A tyrosine on a loop, close to an aspartate in the adjoining strand, is the landmark of this site on a DUF2642 domain-containing protein from Paenibacillus. A nanobody directed at it was altered by a script, and each mutant was compared with the incumbent, the best design up to that point. Every structure and outcome here was computed, with a model's assessment of the interface standing in for an assay.

Target sequence: MNSNQMFNYNVNQPFPHPPTSHHVVVHPVDPYVVETLKSMIGKYVVLETTRGRIDGCVVDSKPDHVILDVYGKKFFVRISEIVWIMPN

Starting nanobody: DVQLQESGGGSVQAGGSLTLSCTASGLISGNDVTGWYRQAPGKERELIATIFSGDSTYYKDSVQGRFIITRDNTGDNTKSTVTLQMNRLKPEDTAVYYCNTFDRRTRKNTWGQGTRVTVSS

Modelled complex:
């Protein structure tokens, strides 16, 4: 499995906008994605990441990553690298 | 193919105990993730306990402290038995209980047929 890389994004908005004369740094949190992943604890999912697909059972989700059990190994997948989530 | 067989359901009085078993065969590894679900009449099926590949566990709040999930592998990595010990049972635990595991070959969840648990007050 290749490492996932993604450009940081500052806000959960449909379009980036130019900065004003005061810059605001926003740490991205996808609270609905986190809640969705937490609702799937103990369930098998397929994640499409920017670098490929991974199948696993959701162990937990933190604000910035999800933990999967993949055949006895834990994978810590950055939420910013997730394209979609498919429950099995 | 993975096949699951559930057993151990029945009727008990409130405060009693039951032990459910889920025997899986056809596994690629005997430590696959196994979950117990239940479905009460008129309700959706809900996950109540999981044992992960490394034998760590998850419990839904409504059963934590009362239910214990364990796994016993016989050294044959194509088989496992997962047990749900249910203690201090309450009438709201009345449901059909299902075990579930993920079949890696078909990429589909495999379900047992269900075993009924009835808890009378």
């Amino acid at each position: 499995m290749n490492s996932n890389q993604m450009f940081n994004y500052n806000v959960n908005q449909p379009f980036p906008h130019p900065p004003t004369s005061h810059h605001v740094v926003v740490h991205p949190v996808d609270p609905y994605v986190v809640e969705t992943l937490k609702s799937m604890i103990g369930k098998y999912v397929v994640l499409e990441t920017t670098r490929g697909r991974i199948d696993g059972c959701v162990v937990d989700s933190k604000p910035d990553h999800v933990i999967l059990d993949v055949y006895g190994k834990k994978f810590f997948v950055r939420i910013s690298e997730i394209v979609w989530i498919m429950p099995n | 193919d993975v096949q699951l067989q559930e057993s151990g359901g029945g009727s008990v009085q409130a405060g009693g105990s039951l032990t459910l078993s889920c025997t899986a065969s056809g596994l690629i590894s005997g430590n696959d993730v196994t979950g117990w679900y239940r479905q009460a009449p008129g309700k959706e099926r809900e996950l109540i306990a999981t044992i992960f590949s490394g034998d760590s566990t998850y419990y839904k709040d409504s059963v934590q402290g009362r239910f214990i999930i364990t796994r016993d592998n016989t050294g044959d990595n194509t088989k496992s038995t997962v047990t749900l010990q249910m203690n201090r049972l309450k009438p709201e635990d009345t449901a059909v209980y299902y075990c579930n595991t993920f079949d890696r070959r078909t990429r589909k969840n495999t379900w047992g047929q269900g075993t009924r648990v009835t808890v009378s007050s």

Residues are numbered sequentially along each chain, not by an antibody scheme, and all mutations are in the nanobody.

The first mutant carried p.Arg104Ser in CDR3, where the arginine had rested against the target's Tyr71. It was predicted to bind worse, and no reliable pose emerged. Arginine's long side chain can lie along an aromatic ring, and serine was probably too short to do the same.

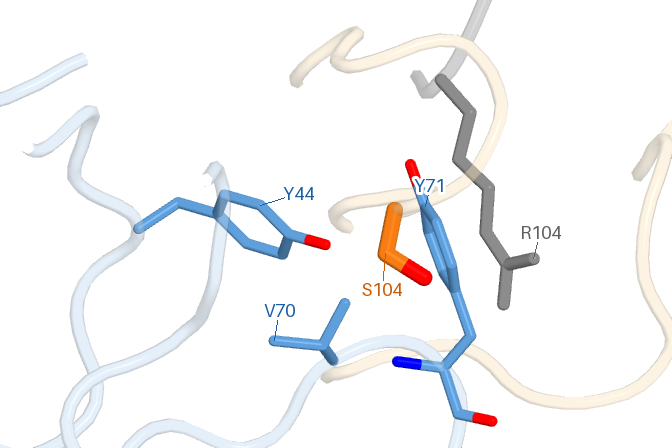
p.Arg104Ser overlaid on the incumbent's pose near target Tyr71, with the old side chain gray, the new one orange and target residues blue. The close-ups each come from a single predicted structure, whose polar contacts are dashed; the description keeps to bonds found in a majority of the models.

In p.Phe52Ile/p.Arg104Ser, that serine was joined by a change to CDR2's Phe52, which had covered the target's Gly42, Cys57, Val58, Val59 and Asp69. Predicted affinity decreased sharply, and the complex could not be modelled with confidence. The loss exceeded that of Ser104 alone, suggesting that branched isoleucine was a poor substitute for a flat ring on this largely nonpolar patch.

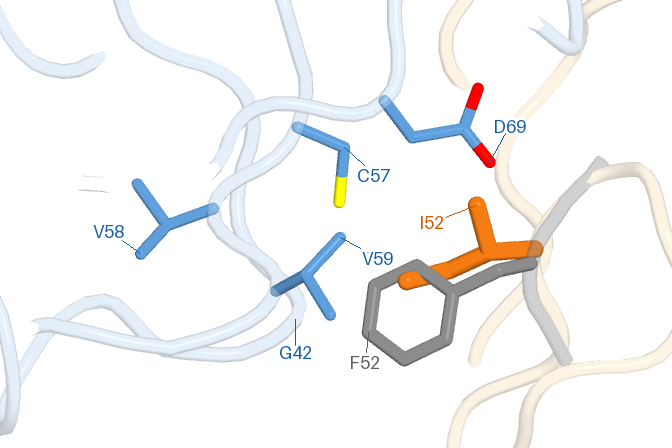
p.Phe52Ile overlaid on the incumbent's pose, with target Gly42, Cys57, Val59 and Asp69.

The mutant p.Val33Lys/p.Arg107His replaced a CDR1 valine touching the target's Cys57 and a CDR3 arginine forming a salt bridge with the target's Asp55. It underperformed badly in silico, leaving its placement uncertain. Lysine brought charge to a nonpolar contact, while histidine is shorter than arginine and mostly neutral, so either could have been responsible.

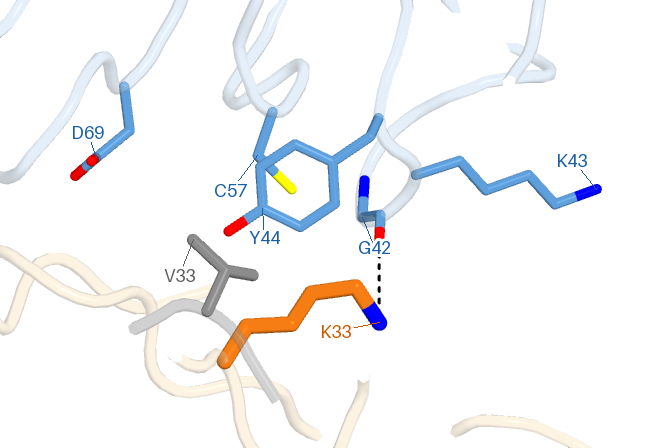
p.Val33Lys beside target Gly42, Tyr44 and Cys57.

With p.Phe52Trp/p.Phe102Met, both the CDR2 ring over the target's Cys57 patch and a CDR3 ring against the target's Tyr44 and Asn88 were exchanged. The pair was expected to reduce affinity greatly and gave no dependable structure. Both sites stayed hydrophobic, which pointed to shape: tryptophan may have been too large, or methionine too flexible.

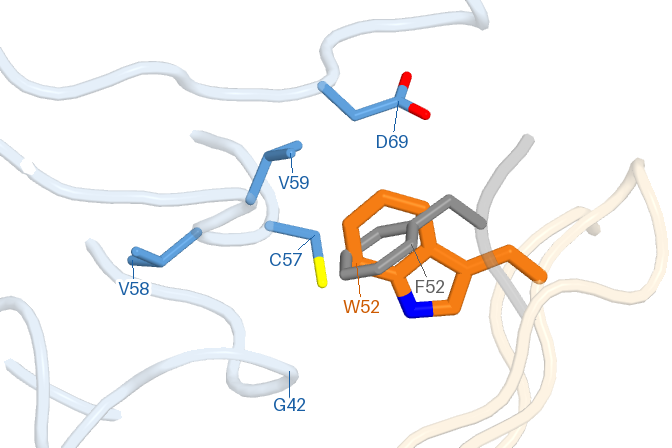
p.Phe52Trp with target Gly42, Cys57, Val58, Val59 and Asp69.

Ser53 in CDR2 hydrogen bonded to the target's Asp69 through both backbone and side chain, and p.Ser53Tyr changed it alone. This mutant was predicted to bind far more weakly, with no trustworthy pose. Tyrosine keeps a hydroxyl but holds it much farther from the backbone, presumably too far to replace serine's close bond.

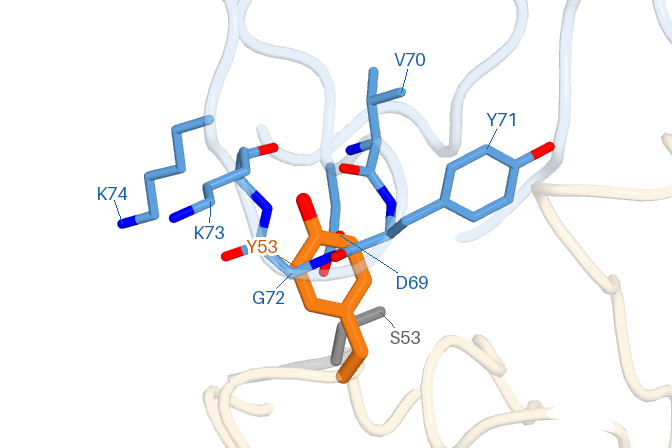
p.Ser53Tyr overlaid on the incumbent's pose, near target Asp69, Tyr71 and Gly72.

Next, p.Ser53Trp/p.Asn109Tyr altered the same partner of the target's Asp69, along with a CDR3 asparagine that only grazed the target's Asn88. Predicted affinity fell steeply, and the docking was unresolved. A bulky ring at position 53 had already been enough for such a loss, so little could be learned about Tyr109.

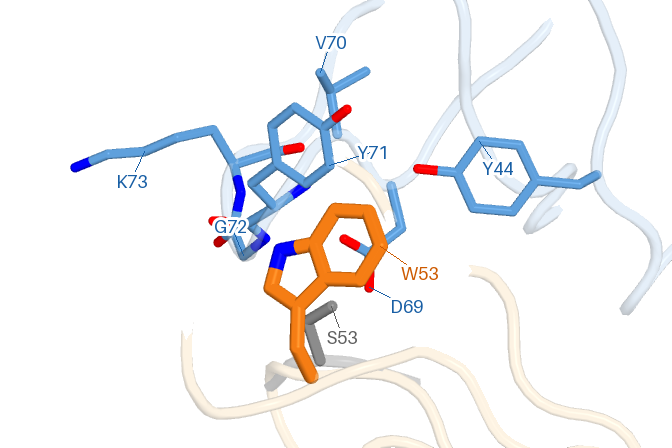
p.Ser53Trp overlaid on the incumbent's pose, beside target Asp69, Tyr71 and Gly72.

Two CDR3 arginines were replaced in p.Arg104Gly/p.Arg107Ile, the first lying on the target's Tyr71 and the second paired with the target's Asp55. The result was predicted to bind much worse and lacked a convincing pose. Glycine offers no side chain for packing and isoleucine no charge for a salt bridge, though their separate costs remained unknown.

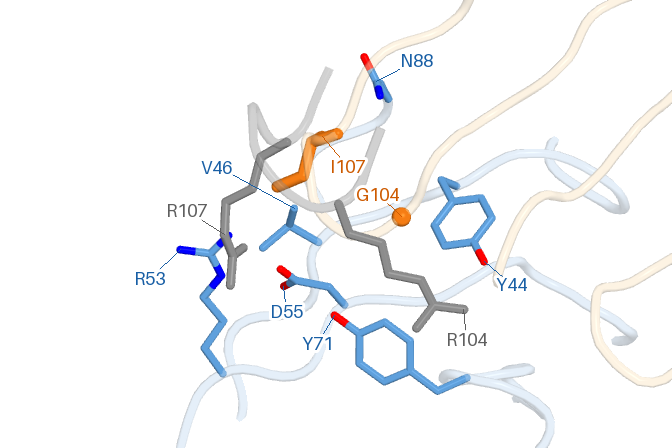
p.Arg104Gly/p.Arg107Ile with target Tyr44, Asp55, Tyr71 and Asn88.

The single mutation p.Ser53Lys put a positive charge where serine had bonded to the target's Asp69. It was expected to reduce affinity severely, and the model found no secure placement. An opposite charge looks attractive beside an aspartate, but lysine probably overshot a partner sitting so near the nanobody's backbone.

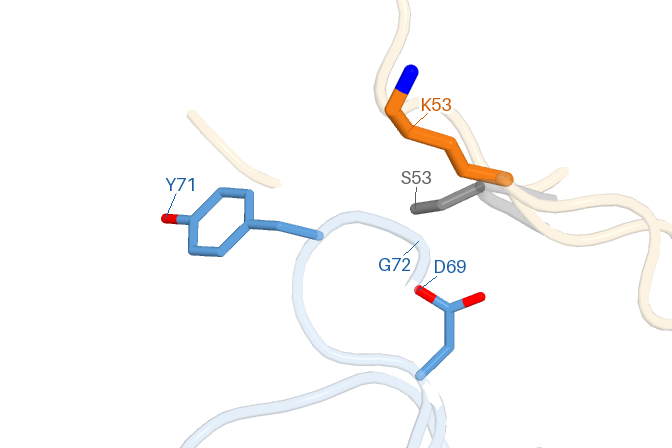
p.Ser53Lys near target Asp69, Tyr71 and Gly72.

In p.Phe52Val/p.Arg104Leu, aliphatic side chains replaced the ring on the target's Cys57 patch and the arginine on the target's Tyr71. This mutant fell far short of the incumbent in silico, without a credible pose. Valine likely left much of the patch uncovered, and leucine's own effect could not be separated from that.

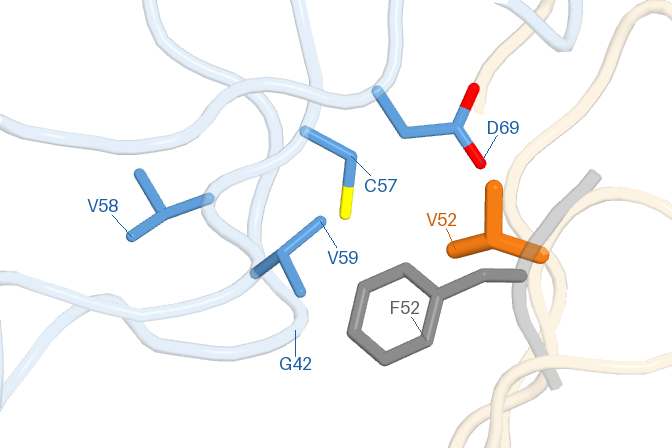
p.Phe52Val overlaid on the incumbent's pose, with target Gly42, Cys57 and Val59.

The combination p.Phe52Trp/p.Arg107Asn enlarged the ring over the target's Cys57 patch and neutralized the partner of the target's Asp55. A large decrease in predicted affinity followed, and the binding mode was unclear. Crowding by tryptophan and loss of the salt bridge were both plausible causes.

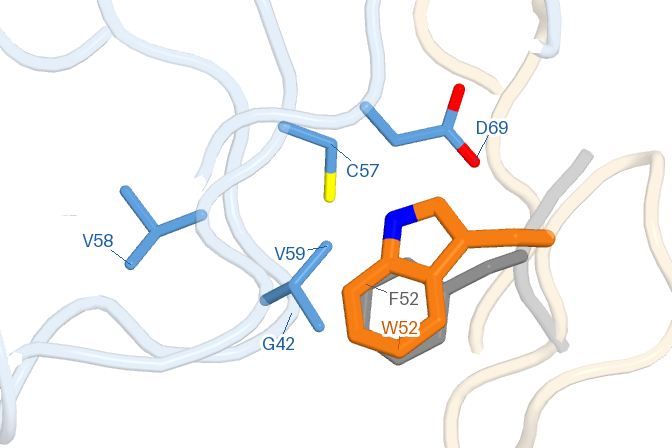
p.Phe52Trp overlaid on the incumbent's pose, beside target Cys57, Val58 and Val59.

The CDR3 mutant p.Phe102Ile/p.Arg105Asp changed the ring touching the target's Tyr44 and Asn88, plus an arginine with no consistent target contact. It was predicted to bind better and became the incumbent. Ile102 kept the Tyr44 contact but not the one with Asn88, and Asp105 formed a hydrogen bond to the target's Tyr71. Elsewhere, framework Leu47 gained contact with the target's Ile41, and Arg107 with the target's Tyr44. The new bond or a closer fit around the smaller isoleucine may have helped, but neither mutation was tested alone.

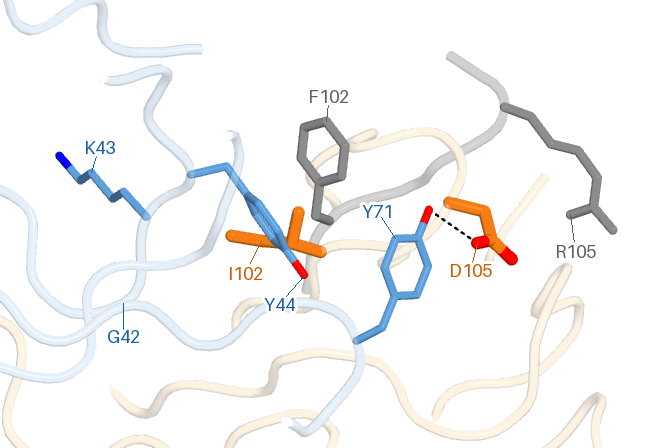
p.Phe102Ile/p.Arg105Asp, with the old binder overlaid on the new pose, near target Tyr44 and Tyr71.

On that background, p.Ser56Gly/p.Arg107Ser trimmed a CDR2 serine that brushed the target's Lys74 and the arginine now engaging the target's Tyr44 and Asp55. It was predicted to bind far more weakly, and no firm pose was obtained. Losing the arginine's packing and charge seemed the likelier cause, although glycine could also have loosened CDR2.

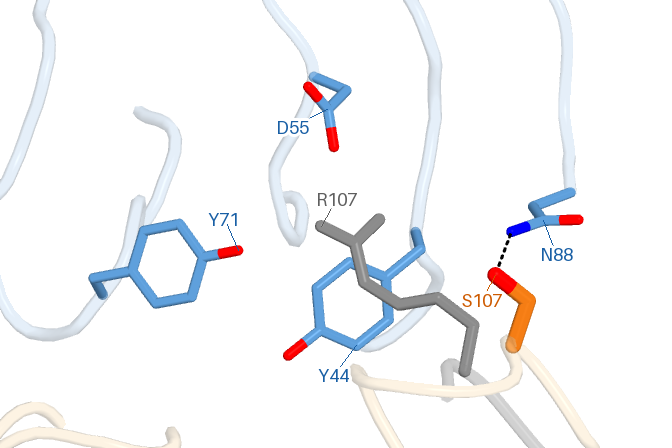
p.Arg107Ser with target Tyr44, Asp55, Tyr71 and Asn88.

The mutation p.Ser56Thr added a methyl group to the serine at the fringe of the target's Lys74. This was expected to enhance affinity, and it was carried forward. Thr56 packed against Lys74, probably using the extra carbon to meet the lysine's nonpolar stem while keeping a hydroxyl. Here the gain could be assigned to one mutation.

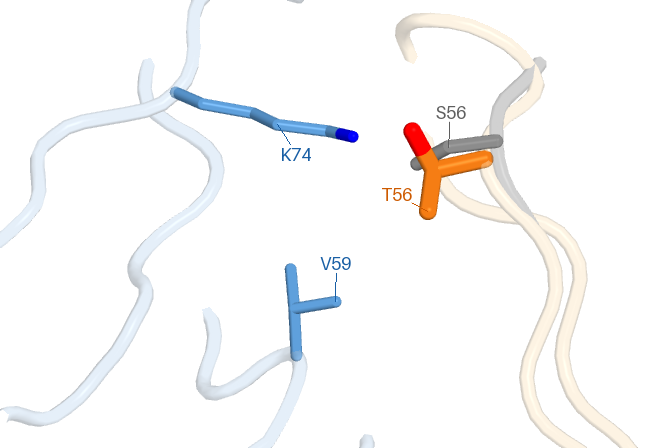
p.Ser56Thr beside target Val59 and Lys74.

By then Val33 touched the target's Tyr44 as well as Cys57, and p.Val33Phe/p.Arg107Glu changed it together with the arginine on the target's Tyr44 and Asp55. The mutant underperformed by a wide margin in silico and could not be placed reliably. Glutamate would be expected to repel Asp55, and phenylalanine may have overfilled the valine's space.

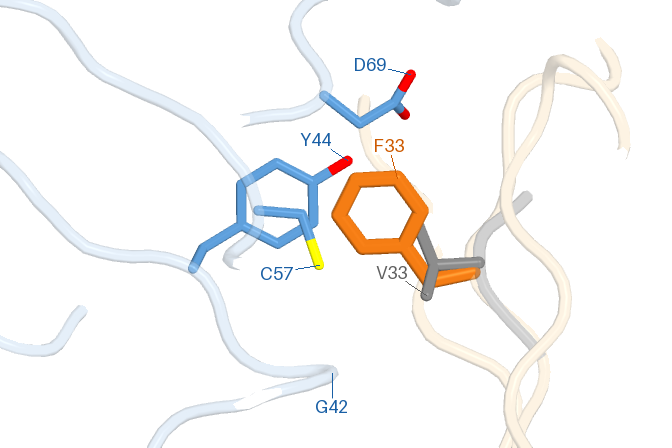
p.Val33Phe overlaid on the incumbent's pose, near target Gly42, Tyr44 and Cys57.

In p.Phe52Ile/p.Ile102Val, smaller side chains replaced the ring on the target's Cys57 patch and the isoleucine against the target's Tyr44. Predicted affinity dropped heavily, with no well-defined complex. This echoed the earlier Ile52 mutant and again suggested a need for the ring, though shortening position 102 may have contributed.

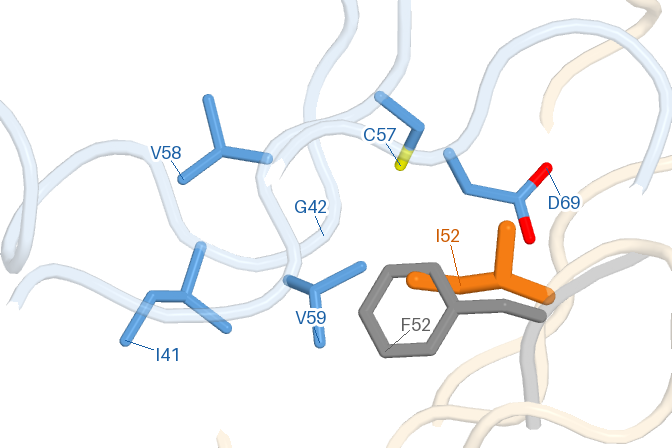
p.Phe52Ile with target Gly42, Cys57, Val58, Val59 and Asp69.

The mutant p.Asn31Trp/p.Arg104Gln altered a CDR1 asparagine that had no lasting target contact and the arginine lying on the target's Tyr71. It was predicted to bind more tightly and took over as incumbent. Trp31 packed against the target's Tyr71 and Gly72. Gln104 kept the packing on Tyr71 and added hydrogen bonds, involving its own backbone and the tyrosine's. Ile102 also reached the target's Lys43 and Cys57, and Arg107 hydrogen bonded to the target's Tyr44, with which Val33 lost contact. Enclosing the Tyr71 loop more fully probably explained the gain, with glutamine offering the reach that serine lacked, but credit could not be divided between the mutations.

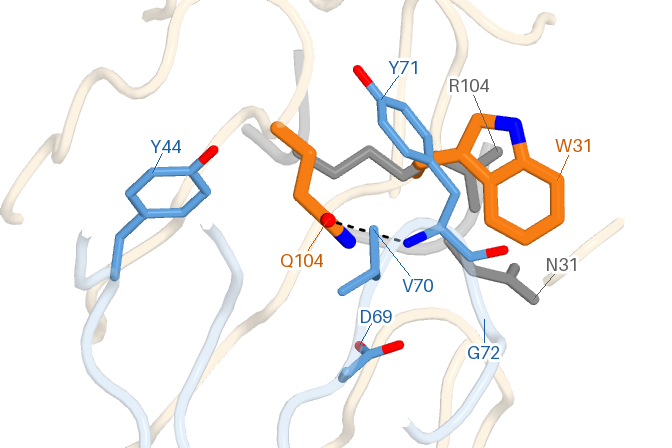
p.Asn31Trp/p.Arg104Gln around target Val70, Tyr71 and Gly72.

Ser53 now bonded to the backbone of the target's Gly72 as well as to Asp69, and p.Ser53Arg replaced it. The mutant was predicted to bind far worse. Arg53 made only glancing contact with those two residues. Trp31 lost its hold on the target's Tyr71 and Gly72, and Ile102 left the target's Lys43, while Val33 regained the target's Tyr44. As with the other large residues here, the side chain seemed not to fit, apparently pushing the target's loop and the nanobody apart.

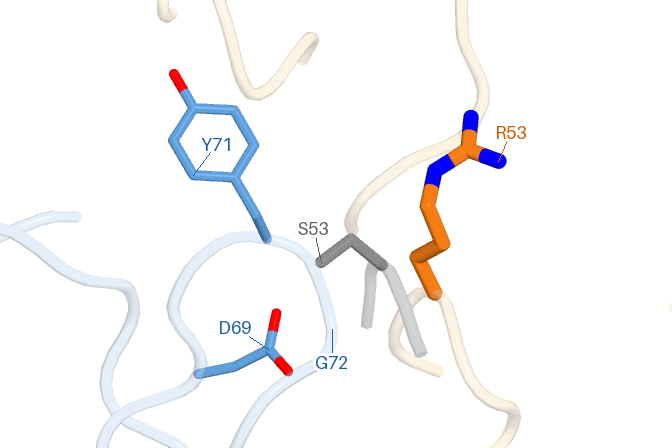
p.Ser53Arg beside target Asp69, Tyr71 and Gly72.

The best design overall therefore carried p.Asn31Trp/p.Ser56Thr/p.Phe102Ile/p.Arg104Gln/p.Arg105Asp. It was predicted to bind far better than the starting nanobody, and its interface was modelled with confidence.

Final nanobody: DVQLQESGGGSVQAGGSLTLSCTASGLISGWDVTGWYRQAPGKERELIATIFSGDTTYYKDSVQGRFIITRDNTGDNTKSTVTLQMNRLKPEDTAVYYCNTIDQDTRKNTWGQGTRVTVSS

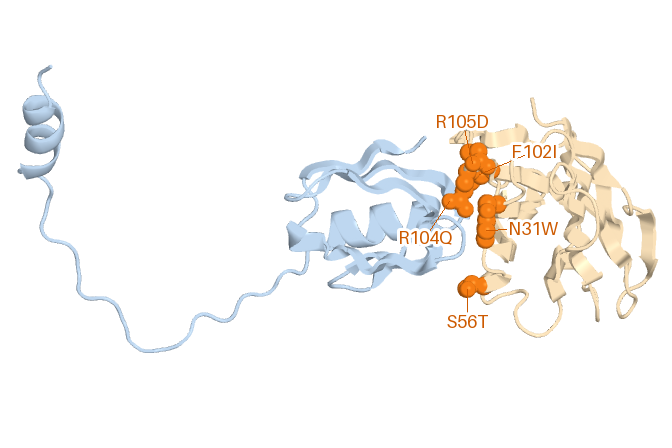
The final complex, with the target pale blue, the nanobody pale orange and side chains that differ from the start as orange spheres.

For this target, the predictions favored a conserved core of nanobody residues: Phe52 over the target's Gly42 and Cys57 to Val59, little Ser53 bonding to the target's Asp69 and Gly72, and Arg107 spanning the target's Tyr44 and Asp55. The evidence was firmest for Ser53, since Phe52 and Arg107 were only changed alongside other residues. Compact nonpolar side chains at 33 and 102 suited the surface around the target's Cys57 and Tyr44, while Leu47 and Tyr58 of the nanobody rested on the target's Ile41.

Around that core, the predictions favored surrounding the target's Tyr71 with a broad aromatic at 31, a long polar residue at 104 and a hydrogen bond acceptor at 105, and placing threonine at 56 against the target's Lys74. They disfavored large side chains at 53, even oppositely charged to the target's Asp69, and a short one at 104. Mutants that resized Phe52, put bulk or charge at 33, or gave up Arg107 all had much lower predicted affinity.